# Tuning a nanobody against SpoVG

The starting design is a 120-residue nanobody that lies along a helix of its target, septation protein SpoVG from Eubacteriales. All structures and binding effects described here come from prediction, and none has been measured.

Target sequence: MEIISVKITSVFETGAVKAKANAVLGRFGVRGIKVCEGKSGLFVAMPSYKSAKGKYIDIFFPMDKEAKEELAGAVLRAYAEKQAENAAAAALAGQEPG

Starting nanobody: QVQLQESGGGLVQPGGSLRLSCAASGFTFEDFQMNWVRQAPEKGLEWVSAIFAGNNKTYYKDSVKGRFTVSRDNAKNTLYLQMNSLKPEDAAQYYCAKGGGGSPGGRYYRGQGTQVTVSS

Structure prediction before any mutation:
Amino acid sequence: MEIISVKITSVFETGAVKAKANAVLGRFGVRGIKVCEGKSGLFVAMPSYKSAKGKYIDIFFPMDKEAKEELAGAVLRAYAEKQAENAAAAALAGQEPG
Amino acid sequence: QVQLQESGGGLVQPGGSLRLSCAASGFTFEDFQMNWVRQAPEKGLEWVSAIFAGNNKTYYKDSVKGRFTVSRDNAKNTLYLQMNSLKPEDAAQYYCAKGGGGSPGGRYYRGQGTQVTVSS
């Protein structure tokens, strides 16, 4: 299934969830993909629900390593680009109060 | 106070190389995604490259992939951009830009930039 596009829909300044993304995969749209901070850096979490036992269960997910790495790479690249665009629009360093 | 100071720009012939540096202070450098962006005259700001915190994964605009290499030295609070095989279209003011995130220093910032000129 071909990755057609990825769009970062929200960026969060605090917390372990850093961003939300939507993807178009072939002829299917997927919402609720997340960029999360972990101990080994950023990773991509699939849309999920919380089970009665408190465990997160993925609703949509890659079935093999290659698909997982391809999707995660596309989402993280979109996030890196979004962060850089936000930074490019930001105030110059050394000019903000305190 | 967050400070970002770019250096290493200059005049180079097509096909030449330059290495840009960005000295950072006022925040925990290793915790933040760092970025290179550029602006050519009368054009908007254009993303060039990013390097993530932690795992140091790198990402590039397609037009520079294979020619530019972003890296960081967290012990020296310094971001680098090695630019090889420079083309006239790479001429721009290059800015070091801090990603956003957690506190403290979670805001986005960019430096004053360093000029890269490519001429035959």
């Amino acid at each position: 299934m071909e990755i057609i596009s990825v769009k970062i829909t929200s960026v969060f300044e605090t917390g372990a969830v850093k961003a939300k993304a939507n993807a178009v995969l072939g002829r299917f749209g997927v919402r609720g993909i997340k960029v999360c901070e972990g101990k080994s850096g950023l990773f991509v979490a699939m849309p999920s629900y919380k089970s009665a036992k408190g465990k997160y269960i993925d609703i949509f997910f890659p079935m093999d390593k290659e698909a997982k790495e391809e999707l995660a790479g596309a989402v993280l690249r979109a996030y890196a680009e979004k962060q850089a665009e936000n930074a490019a629009a930001a105030a110059l360093a050394g000019q903000e109060p305190g | 106070q967050v400070q970002l100071q770019e250096s290493g720009g200059g005049l180079v012939q097509p096909g030449g190389s330059l290495r840009l540096s960005c000295a950072a202070s006022g925040f925990t450098f290793e915790d933040f995604q760092m970025n290179w962006v550029r602006q050519a005259p009368e054009k908007g700001l254009e993303w060039v490259s990013a390097i993530f915190a932690g795992n140091n994964k790198t990402y590039y605009k397609d037009s520079v992939k294979g020619r530019f290499t972003v890296s960081r030295d967290n012990a020296k609070n310094t971001l680098y951009l090695q630019m090889n095989s420079l083309k006239p279209e790479d001429a721009a003011q290059y800015y070091c830009a801090k990603g956003g995130g957690g506190s403290p220093g979670g805001r986005y910032y960019r430096g004053q930039g360093t000029q890269v000129t490519v001429s035959s």

Residues are numbered sequentially along each chain, without an antibody numbering scheme. All three of the binder's variable loops (CDRs) meet the helix. Phe52 and Tyr59 of CDR2 cover the area around target Leu76 and Ala80, while Gln33 and Asn35 of CDR1 and Tyr108 of CDR3 follow the helix onward. CDR3 also reaches a target loop at Glu13, and the binder's framework adds contacts, including a salt bridge from Asp62 to target Arg77.

## 1. p.Phe52Leu and p.Arg107Lys

Combining p.Phe52Leu in CDR2 with p.Arg107Lys in CDR3 is predicted to impair binding. Binder Phe52 rests against target Leu42, Leu76, Tyr79 and Ala80, whereas binder Arg107 only grazes target Glu96. Leucine may fill that hydrophobic patch less fully than a ring does, but the mutant cannot be placed reliably, and neither substitution is isolated.

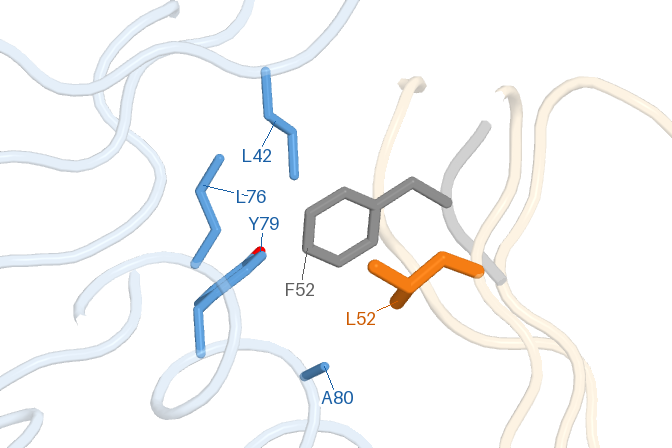
The p.Phe52Leu site beside target Leu42, Leu76, Tyr79 and Ala80, with the old side chain gray, the new one orange and target residues blue. In every panel, a dashed line is a polar contact in that particular model; the discussion ignores those that don't recur across predictions.

## 2. p.Phe52Val and p.Tyr108Thr

This mutant carries p.Phe52Val and p.Tyr108Thr, a pair predicted to impair binding. Binder Tyr108 hydrogen-bonds to target Gln83 and Asn86 and lies against Ala87. Two aromatic rings give way to short, branched side chains that probably cannot reach as far, though no dependable pose emerges to confirm this.

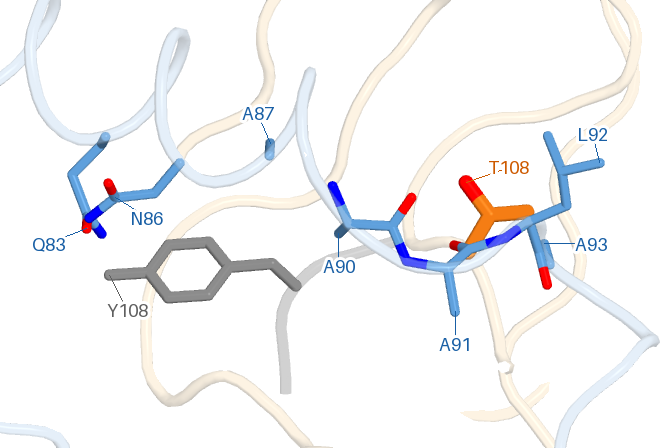
The p.Tyr108Thr substitution, laid onto the earlier design's pose, near target Gln83, Asn86 and Ala87.

## 3. p.Asn35Tyr and p.Tyr59Lys

Together, p.Asn35Tyr in CDR1 and p.Tyr59Lys in CDR2 are predicted to impair binding. Binder Asn35 sits against target Ala84, and binder Tyr59 covers target Leu76, Arg77 and Ala80. The new contacts are uncertain. Tyrosine could crowd the helix, or lysine could bring an unwelcome positive charge next to target Arg77.

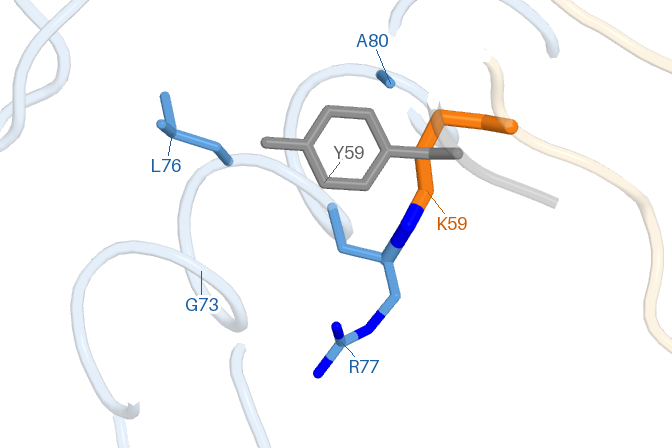
The p.Tyr59Lys site with target Gly73, Leu76, Arg77 and Ala80.

## 4. p.Arg107Ser and p.Tyr109Ser

Two CDR3 substitutions, p.Arg107Ser and p.Tyr109Ser, are predicted to impair binding. In the current lead, binder Arg107 brushes target Glu96 and binder Tyr109 leans on target Ala93. Serines would offer much less surface to this end of the target, but with the mutant's placement unresolved, the cause stays open.

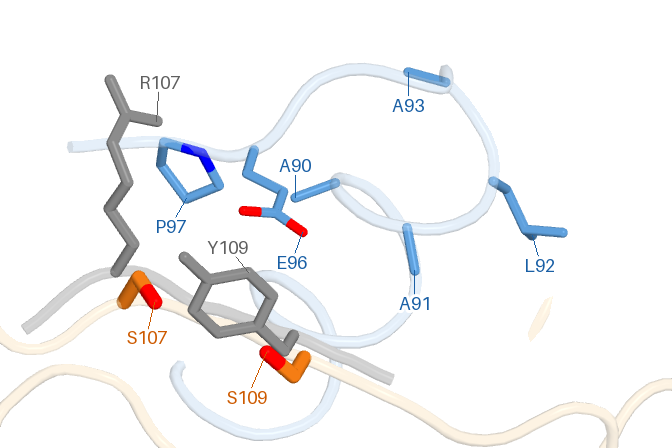
The p.Tyr109Ser and p.Arg107Ser sites near target Ala90 to Ala93, Glu96 and Pro97.

## 5. p.Phe52Leu and p.Gly106Ser

Pairing p.Phe52Leu with p.Gly106Ser in CDR3 is predicted to impair binding. Binder Gly106 has no lasting contact with the target, and the mutant yields no trustworthy pose. Leucine at binder position 52 has now fared poorly with two different partners, which suggests, without proving, that the lost ring matters.

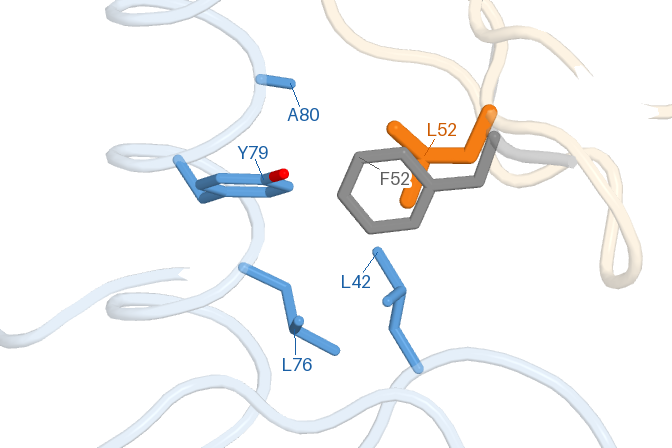
The p.Phe52Leu substitution among target Leu42, Leu76, Tyr79 and Ala80.

## 6. p.Gln33Ile and p.Phe52Pro

Introducing p.Gln33Ile and p.Phe52Pro is predicted to impair binding. Isoleucine cannot make the hydrogen bond from binder Gln33 to the backbone of target Ala80, while proline removes an aromatic ring and may distort CDR2. How this mutant sits is unclear, and the starting design remains the current lead.

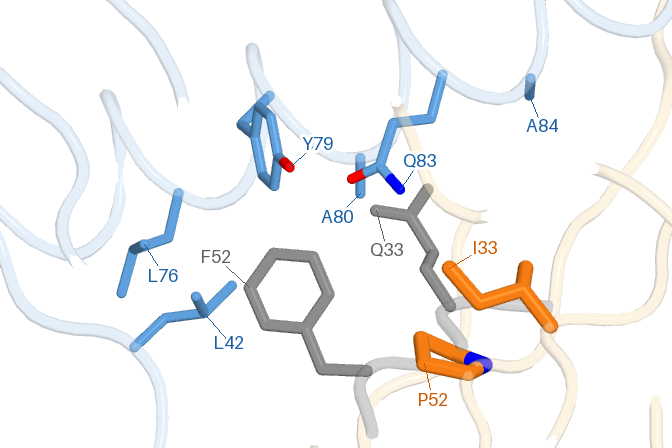
The p.Phe52Pro and p.Gln33Ile sites with target Leu42, Leu76, Tyr79, Ala80, Gln83 and Ala84.

## 7. p.Lys57Arg and p.Tyr59Phe

The CDR2 substitutions p.Lys57Arg and p.Tyr59Phe are predicted to improve binding, and both enter the current lead. Binder Lys57 makes no consistent contact, whereas arginine just reaches target Gly73 and Leu76. Binder Phe59 keeps the tyrosine's packing against target Leu76, Arg77 and Ala80, so the hydroxyl appears dispensable. Either substitution could supply the gain.

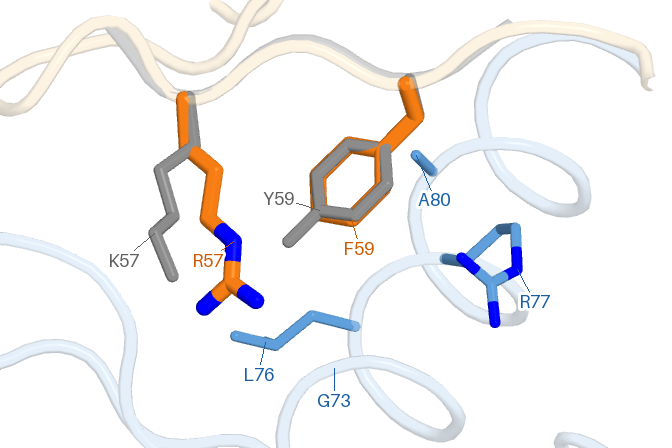
The p.Tyr59Phe and p.Lys57Arg sites beside target Gly73, Leu76, Arg77 and Ala80.

## 8. p.Phe59Asp

On its own, p.Phe59Asp is predicted to impair binding severely. It removes the ring covering target Leu76, Arg77 and Ala80, and the mutant finds no convincing pose. Although aspartate could in principle pair with that arginine, the site seems to need nonpolar coverage more than an opposite charge.

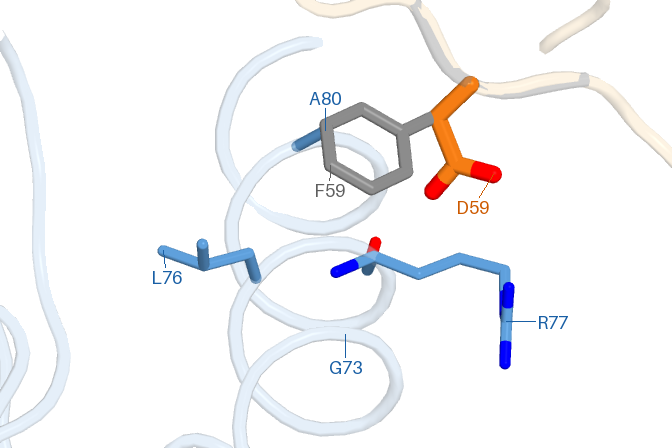
The p.Phe59Asp substitution, overlaid on the earlier design's pose, with target Gly73, Leu76, Arg77 and Ala80.

## 9. p.Gly100Leu and p.Tyr109Lys

With p.Gly100Leu and p.Tyr109Lys in CDR3, predicted binding is essentially unchanged, and neither is kept. Binder position 100 trades a faint contact with target Gln83 for packing against target Glu13. At binder position 109, tyrosine and lysine alike only skim target Ala87 and Ala91, which may explain the tolerance there.

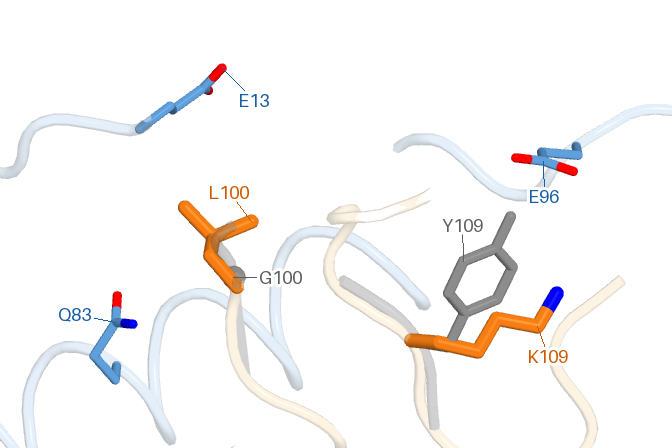
The p.Tyr109Lys and p.Gly100Leu sites with target Glu13, Gln83 and Glu96.

## 10. p.Asn55Thr and p.Arg57Gly

Making p.Asn55Thr and p.Arg57Gly in CDR2 is predicted to impair binding greatly. Binder Asn55 only brushes target Ser40, Gly41 and Leu42, and binder Arg57 grazes target Gly73 and Leu76. Such light contacts do not explain the size of the loss. The mutant has no settled pose, and a change in the loop's shape or flexibility is one possible cause.

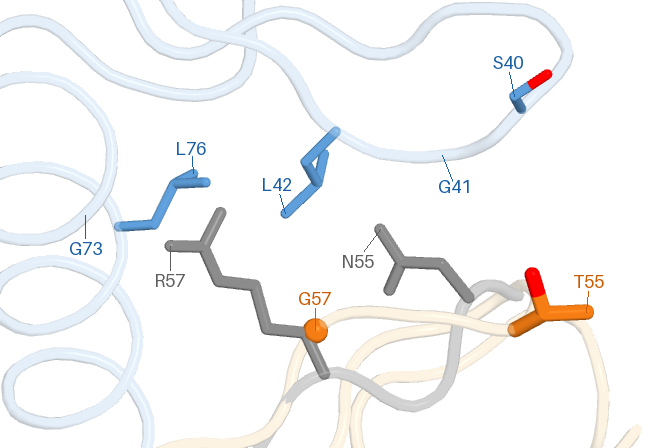
The p.Asn55Thr and p.Arg57Gly sites near target Ser40, Gly41, Leu42, Gly73 and Leu76.

## 11. p.Gly54Lys

The single CDR2 substitution p.Gly54Lys is predicted to improve binding greatly and joins the current lead. Where glycine has no stable contact, lysine forms a salt bridge with target Glu37 and lies against target Gly41. Its long, positively charged side chain appears to add an anchor beside the hydrophobic patch. Elsewhere, the backbone of binder Gly100 gains a hydrogen bond to target Gln83.

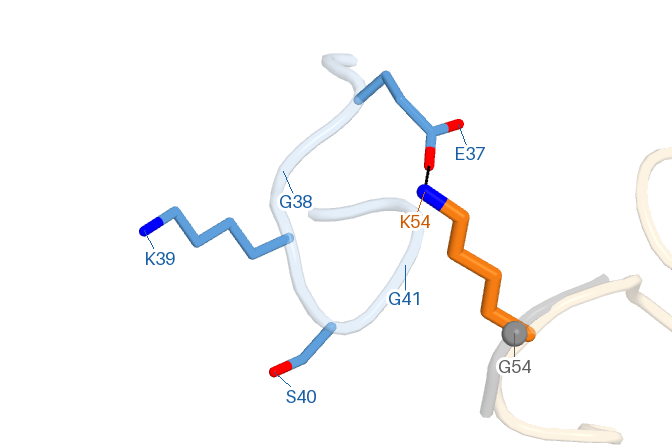
The p.Gly54Lys site alongside target Glu37, Gly38, Lys39, Ser40 and Gly41.

## 12. p.Phe52Trp and p.Phe59Trp

Enlarging two rings through p.Phe52Trp and p.Phe59Trp is predicted to impair binding sharply. Both binder phenylalanines press on target Leu76 and Ala80, so two tryptophans may be too bulky to share that surface. The mutant cannot be positioned with confidence, and either substitution might be responsible.

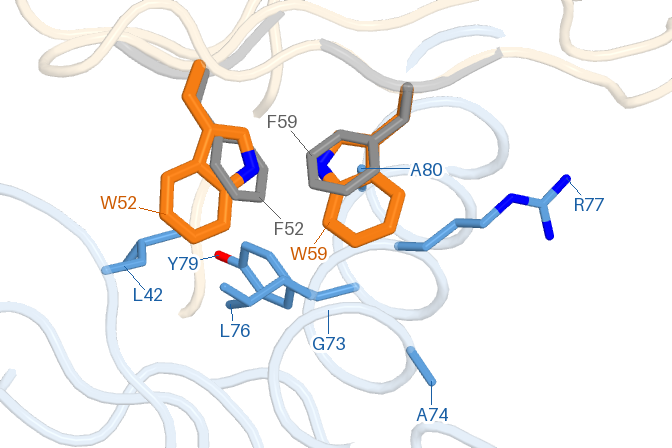
The p.Phe52Trp and p.Phe59Trp substitutions, laid onto the earlier design's pose, near target Leu42, Leu76, Arg77, Tyr79 and Ala80.

## 13. p.Gln33Leu and p.Arg107Gly

Jointly, p.Gln33Leu and p.Arg107Gly are predicted to improve binding greatly, and both are carried forward. Binder Leu33 gives up glutamine's hydrogen bond to target Ala80 and its contact with Gln83, settling against target Tyr79 and Ala80. Glycine at binder position 107 drops the salt bridge that arginine has by now formed with target Glu96.

Other binder residues adjust. Asn35 takes over hydrogen bonding to the backbone of target Ala80, Arg57 closes on target Leu76, and Phe59 shifts from target Ala80 to Gly73. Framework Val37 and Trp47 lose contact with target Ala88 and Ala84, respectively. A better nonpolar fit plausibly outweighs these losses, although this mutant does not separate the two substitutions.

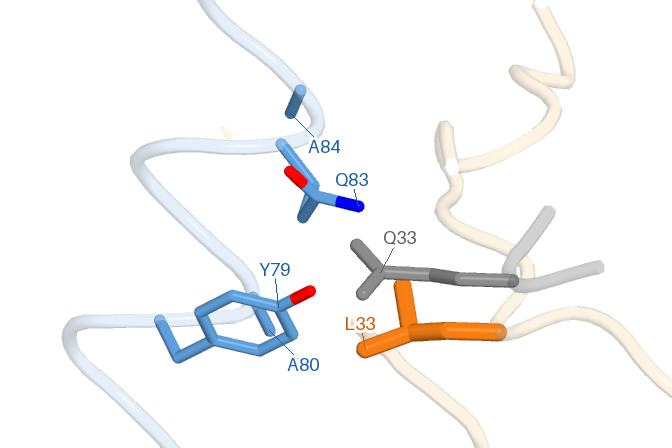
The p.Gln33Leu site with target Tyr79, Ala80, Gln83 and Ala84.

## 14. p.Lys54Tyr and p.Gly102His

The combination of p.Lys54Tyr in CDR2 and p.Gly102His in CDR3 is predicted to impair binding heavily. Tyrosine rests on target Ser40 and Gly41 but loses the salt bridge to Glu37. Histidine hydrogen-bonds to target Lys18, replacing glycine's backbone-to-backbone bond with target Glu13. The new contacts apparently fail to make up for one or both of the old ones.

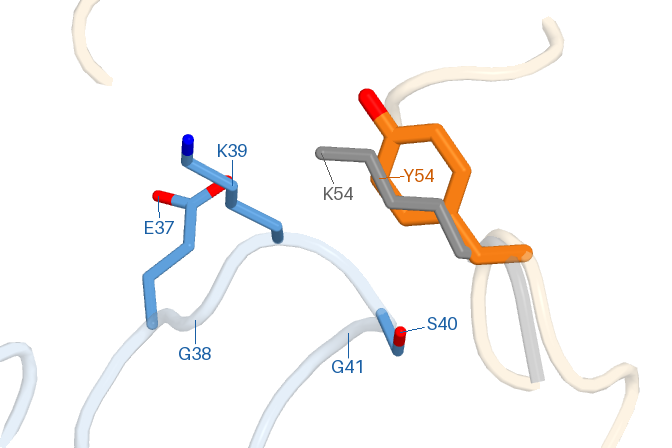
The p.Lys54Tyr site beside target Glu37 through Gly41.

## 15. p.Phe52Glu and p.Tyr108His

Here p.Phe52Glu accompanies p.Tyr108His, and the pair is predicted to impair binding severely. Glutamate would put a charge on the hydrophobic patch around target Leu42 and Leu76, where shedding its water is costly. Histidine may be too short to reproduce tyrosine's hydrogen bonds to target Gln83 and Asn86. With no reliable pose, both explanations remain tentative.

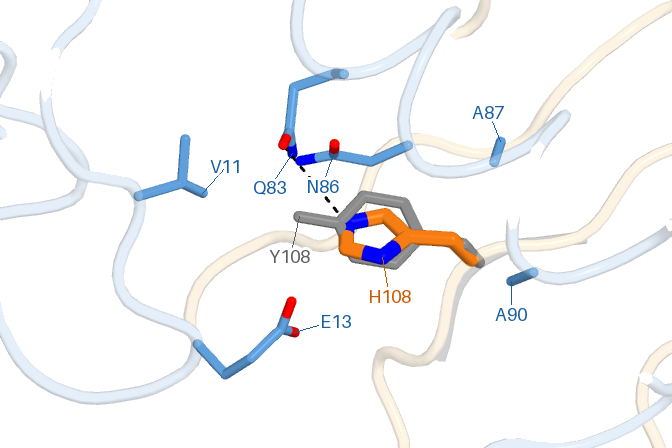
The p.Tyr108His site with target Val11, Glu13, Gln83, Asn86, Ala87 and Ala90.

## 16. p.Asn35Ser and p.Asn55Arg

Adding p.Asn35Ser and p.Asn55Arg to the current lead is predicted to impair binding. The shorter binder Ser35 loses the hydrogen bond to target Ala80 and only skims that residue and Ala84. Binder Arg55 settles against target Ser40, while binder Trp47 and Tyr109 pick up target Ala84 and Ala93, respectively. The lost bond may outweigh this packing, though the arginine could carry its own cost.

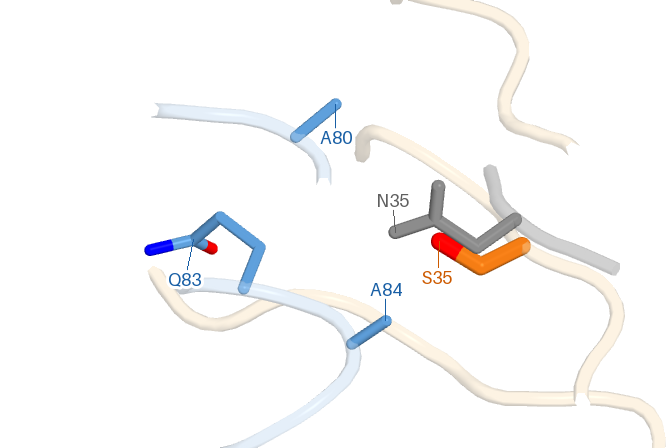
The p.Asn35Ser site near target Ala80, Gln83 and Ala84.

## 17. p.Leu33Gln and p.Arg57Lys

Restoring two starting residues with p.Leu33Gln and p.Arg57Lys is predicted to impair binding. Binder Gln33 leaves target Tyr79 and regains its hydrogen bond to target Ala80, while binder Asn35 loses its own. Binder Lys57 only grazes target Leu76, and binder Phe59 moves from target Gly73 back to Ala80. Much of the rearrangement in mutant 13 reverses although binder Gly107 stays, suggesting that Leu33, Arg57 or both support it.

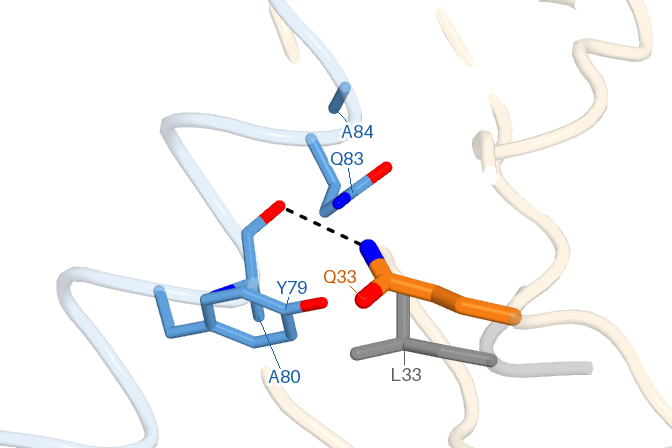
The p.Leu33Gln site beside target Tyr79, Ala80, Gln83 and Ala84.

## 18. p.Gly100Ser

By itself, p.Gly100Ser in CDR3 is predicted to impair binding greatly. Glycine's backbone hydrogen bond to target Gln83 gives way to faint contacts with target Val11, Glu13 and Gln83. Binder Lys54 also loses its salt bridge to target Glu37, and binder Gly102 its backbone bond to target Glu13.

Size alone is an unlikely explanation, since leucine is tolerated here in mutant 9, alongside another substitution and in a lead lacking the Gly100 hydrogen bond. Serine may instead disturb a loop geometry on which the present pose depends.

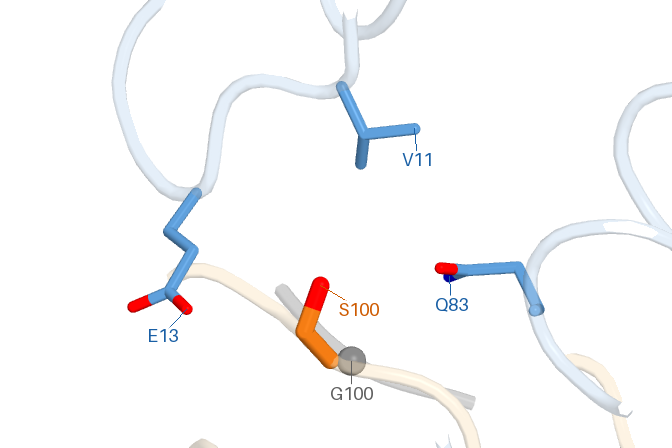
The p.Gly100Ser site with target Val11, Glu13 and Gln83.

## The resulting design and what SpoVG wants

The best design overall is mutant 13, which carries p.Gln33Leu, p.Gly54Lys, p.Lys57Arg, p.Tyr59Phe and p.Arg107Gly. Together these are predicted to improve binding greatly over the start, and the interface is modelled with confidence.

Final nanobody: QVQLQESGGGLVQPGGSLRLSCAASGFTFEDFLMNWVRQAPEKGLEWVSAIFAKNNRTFYKDSVKGRFTVSRDNAKNTLYLQMNSLKPEDAAQYYCAKGGGGSPGGGYYRGQGTQVTVSS

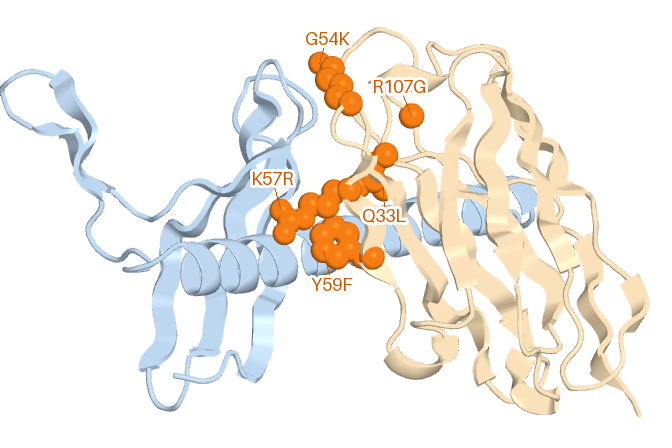
The whole final complex, with the target pale blue, the binder pale orange and side chains that differ from the start as orange spheres.

The predictions favor well-fitted nonpolar side chains over the target helix and neighboring Leu42. Binder Phe52 covers target Leu42, Leu76, Tyr79 and Ala80, flanked by binder Leu33 and Phe59, with binder Arg57 also against target Leu76. Every mutant replacing Phe52 fares worse, although each carries a second substitution.

Around this core, they favor specific polar partners. The clearest is a positive side chain, lysine, at binder position 54 for target Glu37. Binder Asn35 bonds to the backbone of target Ala80, and binder Tyr108 to target Gln83 and Asn86. Glycines at binder positions 100 and 102 offer their backbones to target Gln83 and Glu13. The binder's framework adds Asp62 for target Arg77, plus packing from Leu45, Trp47 and Arg110, all untested by substitution.

The predictions argue most directly against aspartate at binder position 59 and serine at 100. Paired substitutions also caution against shrinking or charging position 52, enlarging both phenylalanines, shortening Asn35 or Tyr108, and placing glycine at 57. A polar contact is not automatically worth keeping, however: the favored design does without the salt bridge to target Glu96.